Editing a nanobody against an alphaproteobacterial virulence factor domain-containing protein

A tryptophan on a β-strand marks this site, with leucines and a tyrosine nearby and charged side chains around them. The target is a virulence factor domain-containing protein from Alphaproteobacteria, possibly a single domain of it, and the binder is a nanobody.

Target sequence: MAKLSVLYWRDIPTLVEGRDKDGVKKVELSKRFSELVDMIAMQKGLVGTDQYLQNWKRKRLPDSDFSASQSVHDLVQEFEERYEKIRNDALTSLE

Starting nanobody: QVQLQESGGGLVQPGGSLRLSCAASGTGASLYVMGWYRQAPGKERELVASIVPGDRTFYAESVEGRFTISRDNVKNTLYLQMNSLKPEDTAMYYCRDYWDDSWGQGTQVTVSS

This is the structural model for those sequences.
Amino acid sequence: MAKLSVLYWRDIPTLVEGRDKDGVKKVELSKRFSELVDMIAMQKGLVGTDQYLQNWKRKRLPDSDFSASQSVHDLVQEFEERYEKIRNDALTSLE
Amino acid sequence: QVQLQESGGGLVQPGGSLRLSCAASGTGASLYVMGWYRQAPGKERELVASIVPGDRTFYAESVEGRFTISRDNVKNTLYLQMNSLKPEDTAMYYCRDYWDDSWGQGTQVTVSS
Repeated sequence: MAKLSVLYWRDIPTLVEGRDKDGVKKVELSKRFSELVDMIAMQKGLVGTDQYLQNWKRKRLPDSDFSASQSVHDLVQEFEERYEKIRNDALTSLE
Repeated sequence: QVQLQESGGGLVQPGGSLRLSCAASGTGASLYVMGWYRQAPGKERELVASIVPGDRTFYAESVEGRFTISRDNVKNTLYLQMNSLKPEDTAMYYCRDYWDDSWGQGTQVTVSS
């Protein structure tokens, strides 16, 4: 049983955490996700503000029957495959 | 649960330097989104520096160019290097972890002639 969490800035994921009886597994997504956050935050004038920091949120996902390591690996790959949709959705929020 | 402990504060003359440390411990300790805040007597707590994923750093205008935030993920320690200290930097300094929404207990910095 693994407990899963994702670190988001608004709707953009940046890091995945899994925790089970054997420990904690944390993996950062590729840098294009944090670069996307930076781009959106800059265009909204949020960089360097408390409001920017308050948009960082940990969201808990449903528990997994797999190990933390396997679950985190699978989730990271899923986010990486969806990067273009995530980017397009974030850009639409600018309109 | 993450626990944060600040250290490195003290009394220093104007123009001096201090390095604050924030040691993170406990299950799942991480330094992914962290901030340094300060609160002077009678004033609201204010953000002075932050660090986020991708090693992006941000500073309040009043400290930019003088303070540097950094982290050591091997030691699970967040740092604030404070140079060219001024009397108006006198405050209790707190670190904050946004992953677990945790605060440290604070370390006092006093800049006085």

All structures and binding effects here come from computation rather than measurement, so they may be mistaken. Numbering is sequential along each chain and follows no antibody scheme.

At the start, binder V33, V52 and P53 surround that tryptophan, target W56. Binder W99 lies across the target's strands, while binder R56 and D100 form salt bridges with target D38 and R58, respectively. Each mutant is made from and compared with the reference, the best design so far. Its edits carry forward only if it becomes the new reference.

1. P53Y, in CDR2, is predicted to bind worse than the starting design. The proline rests against target W56, whereas the tyrosine lies against target S34. Binder V52 also loses target W56, and binder Y32 moves from target K26 to T14 and W56. The large ring may fit poorly in the proline's place, unsettling its neighbors.

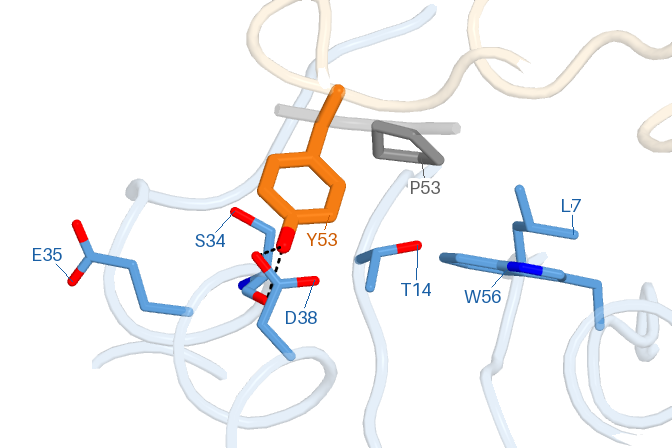
P53Y near target S34 and W56, with the old side chain in gray, the new one in orange and target residues in blue. These views use one predicted model apiece and draw its polar contacts as dashes; some don't hold up in repeat predictions, and the text doesn't count them.

2. Y98F, in CDR3, is predicted to bind better and becomes the reference. The ring keeps its contact with target L53 and now also meets target Q54. Removing the hydroxyl plausibly lets it settle against this helix without the cost of burying a polar group.

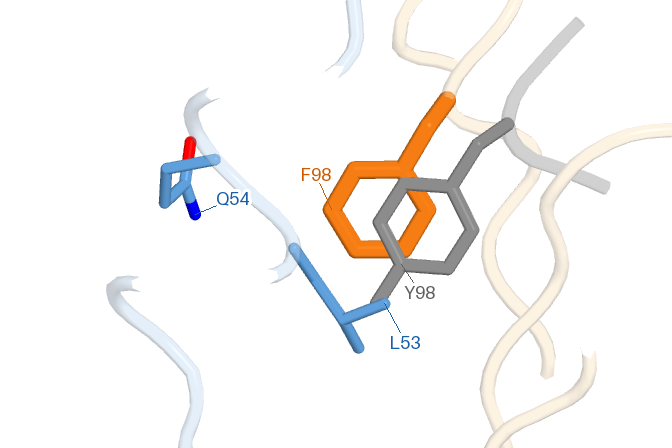
Y98F beside target L53 and Q54.

3. With P53L+G54R, the modelled interface improves greatly, and both CDR2 edits enter the reference. The leucine retains the proline's contact with target W56 and extends to target L7, T14 and E28. Where glycine only grazes target E28, arginine forms a salt bridge with it, lies along target K31, and hydrogen bonds to target S34 and the backbone of L29. Fuller packing and new polar bonds probably both help, though their shares cannot be separated.

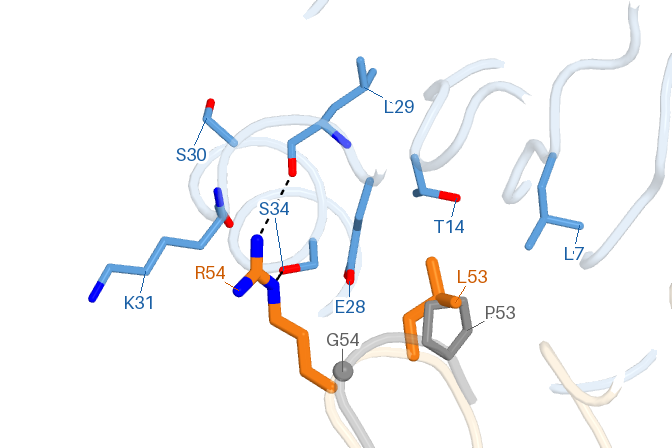
P53L+G54R among target L7, T14, E28, L29, K31 and S34.

4. V33I+F58H scores below the reference. In CDR1, isoleucine keeps the valine's contact with target W56 and adds target L7. In CDR2, histidine stays against target V47 and G48 but loses the phenylalanine's contact with target Y52. The smaller, more polar ring may suit this patch less well, although crowding by the isoleucine is also possible.

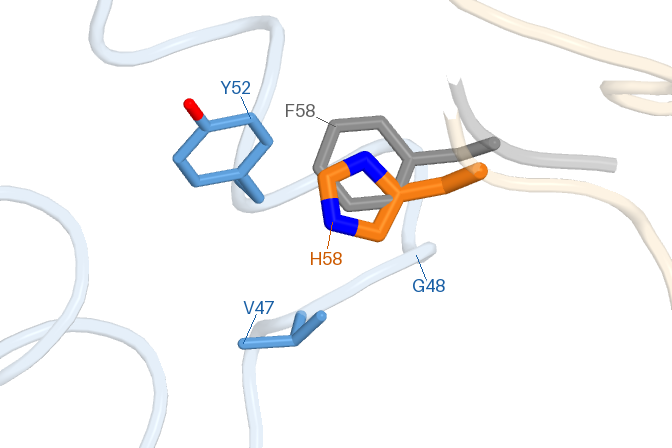
F58H with target V47, G48 and Y52.

5. Y32E+W99E is computed to be unfavorable. The glutamates form salt bridges, binder E32 with target K26 and binder E99 with target R58, and both touch target L7. However, the aromatic cover over target S5, L15 and E17 disappears, as does the tyrosine's hydrogen bond to E17. Binder R54 also loses its salt bridge to target E28. Charge pairing appears to be a poor substitute for broad rings on these strands.

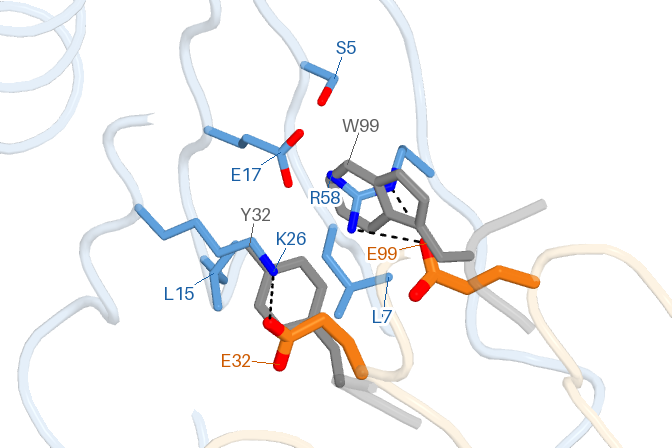
Y32E+W99E over target L7, L15, E17, K26 and R58.

6. Under Y32F+R54F, the modelled interface deteriorates. Binder F32 still contacts target L15 and K26 and adds E28, but it has no hydroxyl to bond with target E17. Binder F54 leans on target K31 and S34 without the arginine's salt bridge or hydrogen bonds. Farther off, binder R96 and F98 lose target Q54. Both edits trade polar bonds for packing, which likely explains the decline.

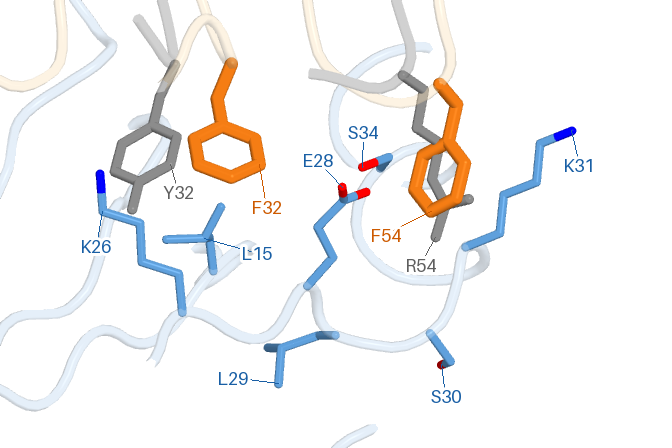
Y32F+R54F near target L15, K26, E28, K31 and S34.

7. R54V+R56Q is predicted to bind worse. Valine is too short and nonpolar to replace the bonds of binder R54 and only brushes target E28. Glutamine still reaches target D38, but through a hydrogen bond instead of a salt bridge. Binder L53 also slips off target L7 and E28. This acidic part of the target seems to prefer positive charge on CDR2.

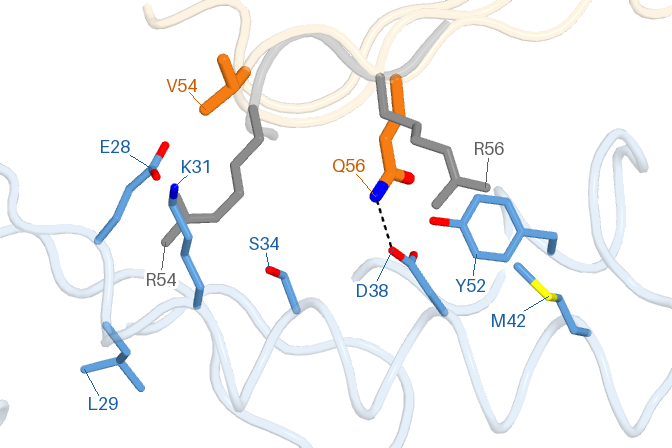
R54V+R56Q facing target E28, K31, S34 and D38.

8. L53F+R54G scores far below the reference. Phenylalanine keeps the leucine's contacts with target T14, E28 and W56 but misses L7, and glycine holds none of the arginine's partners. Binder Y32 loses its hydrogen bond to target E17, and binder F58 leaves target Y52. These distant losses suggest that the bulkier ring, the missing arginine or both alter how the nanobody sits.

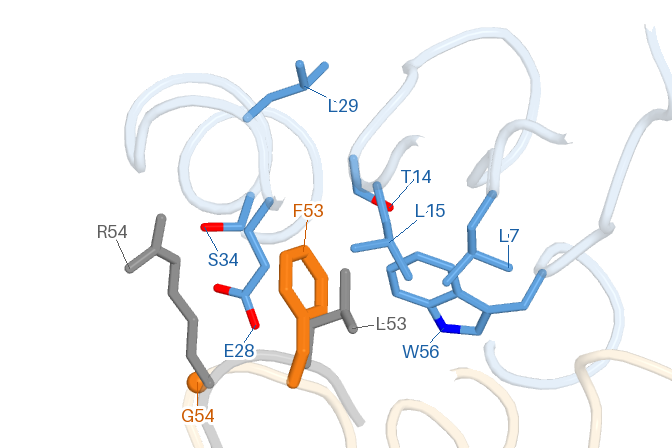
L53F+R54G with target L7, T14, E28, S34 and W56.

9. R54G+F98Y, which restores two starting residues, is computed to be unfavorable. Glycine leaves only a faint touch on target E28 in place of the arginine's network. Tyrosine keeps target L53 but loses Q54, and the hydrogen bond from binder R96 to target Q54 goes too. Binder L53 is still present, so that leucine alone does not account for the reference's predicted advantage over the start.

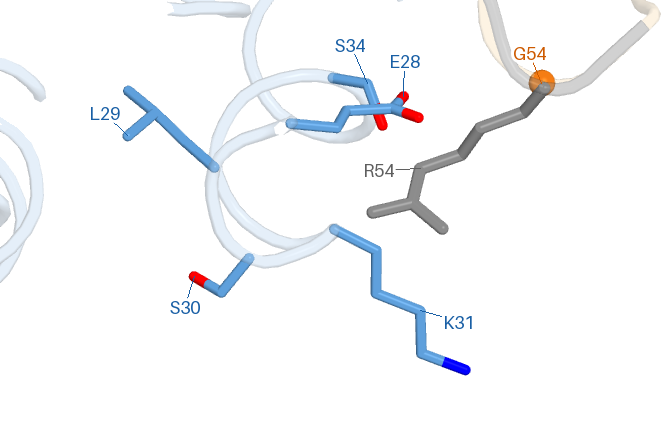
R54G beside target E28, L29, K31 and S34.

10. The modelled interface deteriorates with L53V+R54D. The shorter valine only skims target L7, T14, E28 and W56, all of which leucine contacts firmly. Aspartate retains a hydrogen bond to target S34, but gives up the salt bridge to target E28 and puts negative charge near target D38. Looser packing and repulsion are both plausible causes.

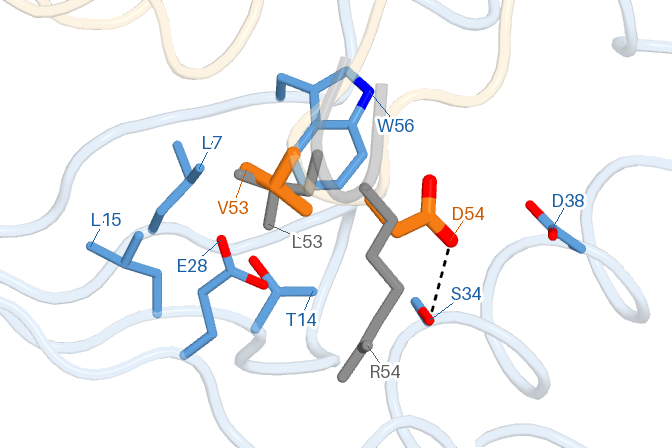
L53V+R54D among target L7, T14, E28, S34, D38 and W56.

11. S30R+S50L is predicted to bind much worse. In the reference, binder S30 in CDR1 hardly reaches target E17, and binder S50 in CDR2 sits against target L53. The mutant cannot be placed reliably on the target, so there are no new contacts to show which larger side chain is responsible.

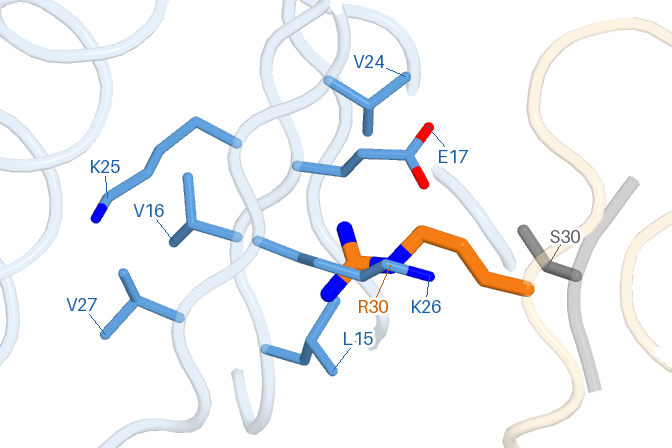
S30R laid onto the reference's pose, near target L15, E17 and K26.

12. R56Y scores below the reference. The arginine's salt bridge to target D38 is lost, and the tyrosine finds no lasting partner. Binder R54 also loses its hydrogen bond to target S34. As a lone edit, this is good evidence that arginine is useful here, most likely for its reach and charge.

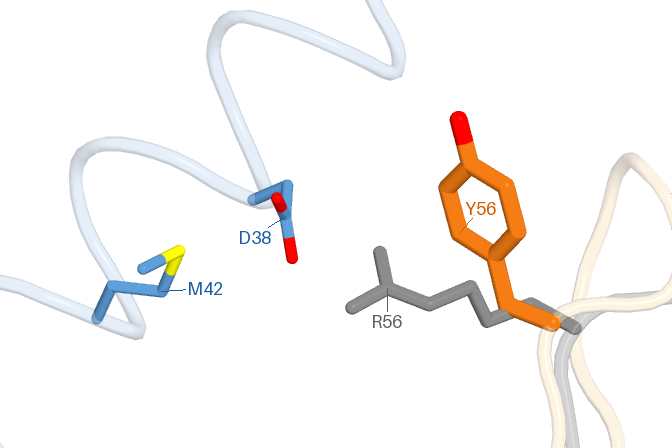
R56Y near target D38 and M42.

13. Y32Q+S50T is computed to be strongly unfavorable. Glutamine keeps target L15 but loses the tyrosine's contact with target K26 and its hydrogen bond to E17. Threonine touches target L53 just as serine does. Elsewhere, binder L53 loses target L7, and binder R96 and F98 lose target Q54. The local losses point toward position 32, though the threonine's added branch could also disturb the fit.

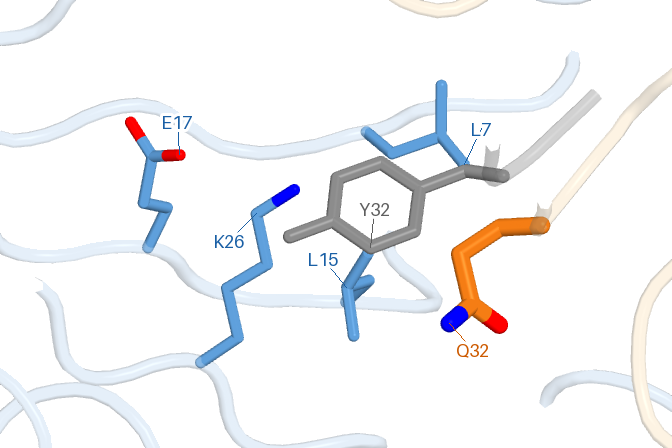
Y32Q with target L7, L15, E17 and K26.

14. S30G+R96Y is predicted to bind worse. Binder position 30 remains marginal, exchanging a light touch on target E17 for one on K26. In CDR3, tyrosine drops the arginine's hydrogen bond to target Q54 and gains no stable contact. Hydrogen bonds from binder R54 to target S34 and from the backbone of binder W99 to target R58 also vanish, so the cost may be spread across the interface.

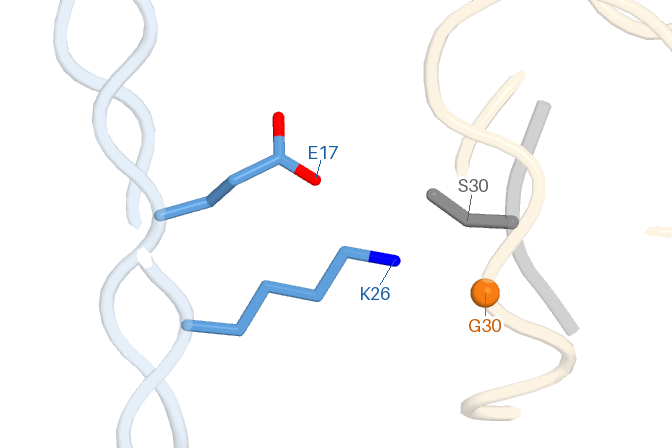
S30G near target E17 and K26.

15. With V52I+F98Y, the modelled interface deteriorates sharply. In CDR2, isoleucine adds target Y52 and L53 to the valine's contact with target W56. Tyrosine again loses target Q54, and so does binder R96. That agrees with mutant 2, but the contacts do not explain the size of the drop. The isoleucine's added contacts may reflect crowding.

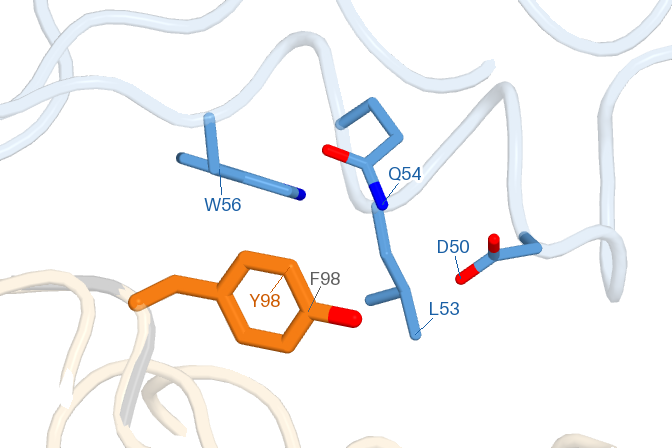
F98Y beside target D50, L53, Q54 and W56.

16. S50E+D101G scores above the reference and replaces it. Glutamate keeps the serine's contact with target L53, extends to target G48 and Y52, and hydrogen bonds to the backbone of G48. In the binder's framework, Y37 gains target L53 while L47 moves from target L53 to G48. Binder F58 trades target G48 for M42, and binder R96 loses its bond to target Q54. The glutamate's reach toward the target loop is the visible explanation. Binder position 101 has no steady contact before or after, but glycine there could help indirectly through the shape of CDR3.

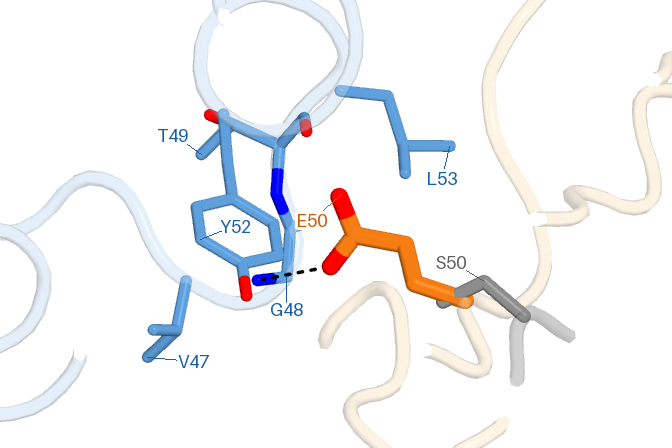
S50E with target V47, G48, T49, Y52 and L53.

17. Y32L+G35S, both in CDR1, is computed to be highly unfavorable. In the reference, the tyrosine covers target L7, L15 and K26 and hydrogen bonds to E17, while the glycine lies just within reach of target L53. No dependable binding arrangement emerges for the mutant, so both the lost ring and crowding by serine remain conjectures.

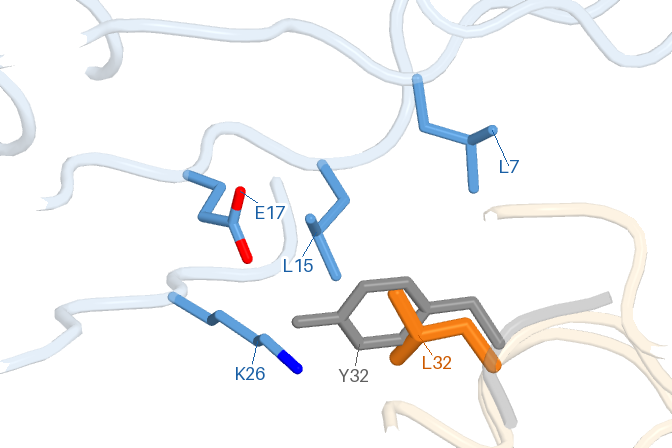
Y32L laid onto the reference's pose, with target L7, L15, E17 and K26.

The best design overall is mutant 16. It carries S50E+P53L+G54R+Y98F+D101G, has a confidently modelled interface, and is predicted to bind far better than the starting nanobody.

Final nanobody: QVQLQESGGGLVQPGGSLRLSCAASGTGASLYVMGWYRQAPGKERELVAEIVLRDRTFYAESVEGRFTISRDNVKNTLYLQMNSLKPEDTAMYYCRDFWDGSWGQGTQVTVSS

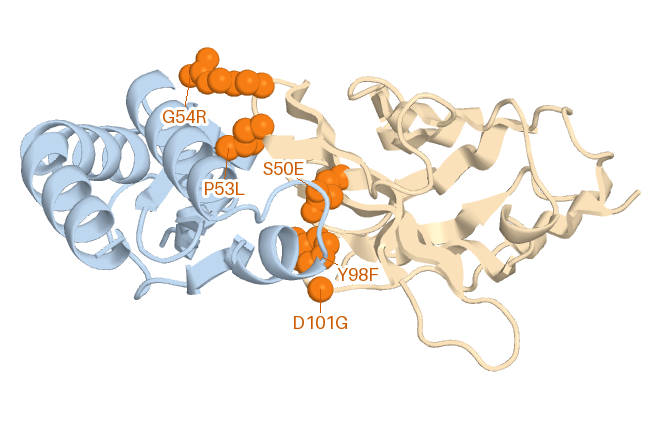
The whole final complex, with the target in pale blue, the binder in pale orange and side chains that differ from the start as orange spheres.

Against this target, the predictions favor a closely fitted hydrophobic center. Binder V33, V52 and L53 surround target W56, with the leucine also reaching across the neighboring strands. Binder Y32 and W99 spread broad rings over target L7 and L15, and the tyrosine's hydroxyl bonds to target E17. Phenylalanine is preferred to tyrosine at binder position 98, against target L53 and Q54, and binder F58 covers target M42, V47 and Y52.

Around that center, the predictions favor charged side chains that reach specific partners. Binder R54 and R56 pair with target E28 and D38, binder D100 pairs with target R58, and binder E50, introduced together with G101, reaches the backbone of target G48. They disfavor replacing either CDR2 arginine, putting an acid at binder position 54, or giving up binder Y32 or W99. Mutants with an aromatic ring at binder position 53, or isoleucine at 33 or 52, also score below their references. Most of these preferences come from paired edits, and only those from P53Y, Y98F and R56Y rest on a single change.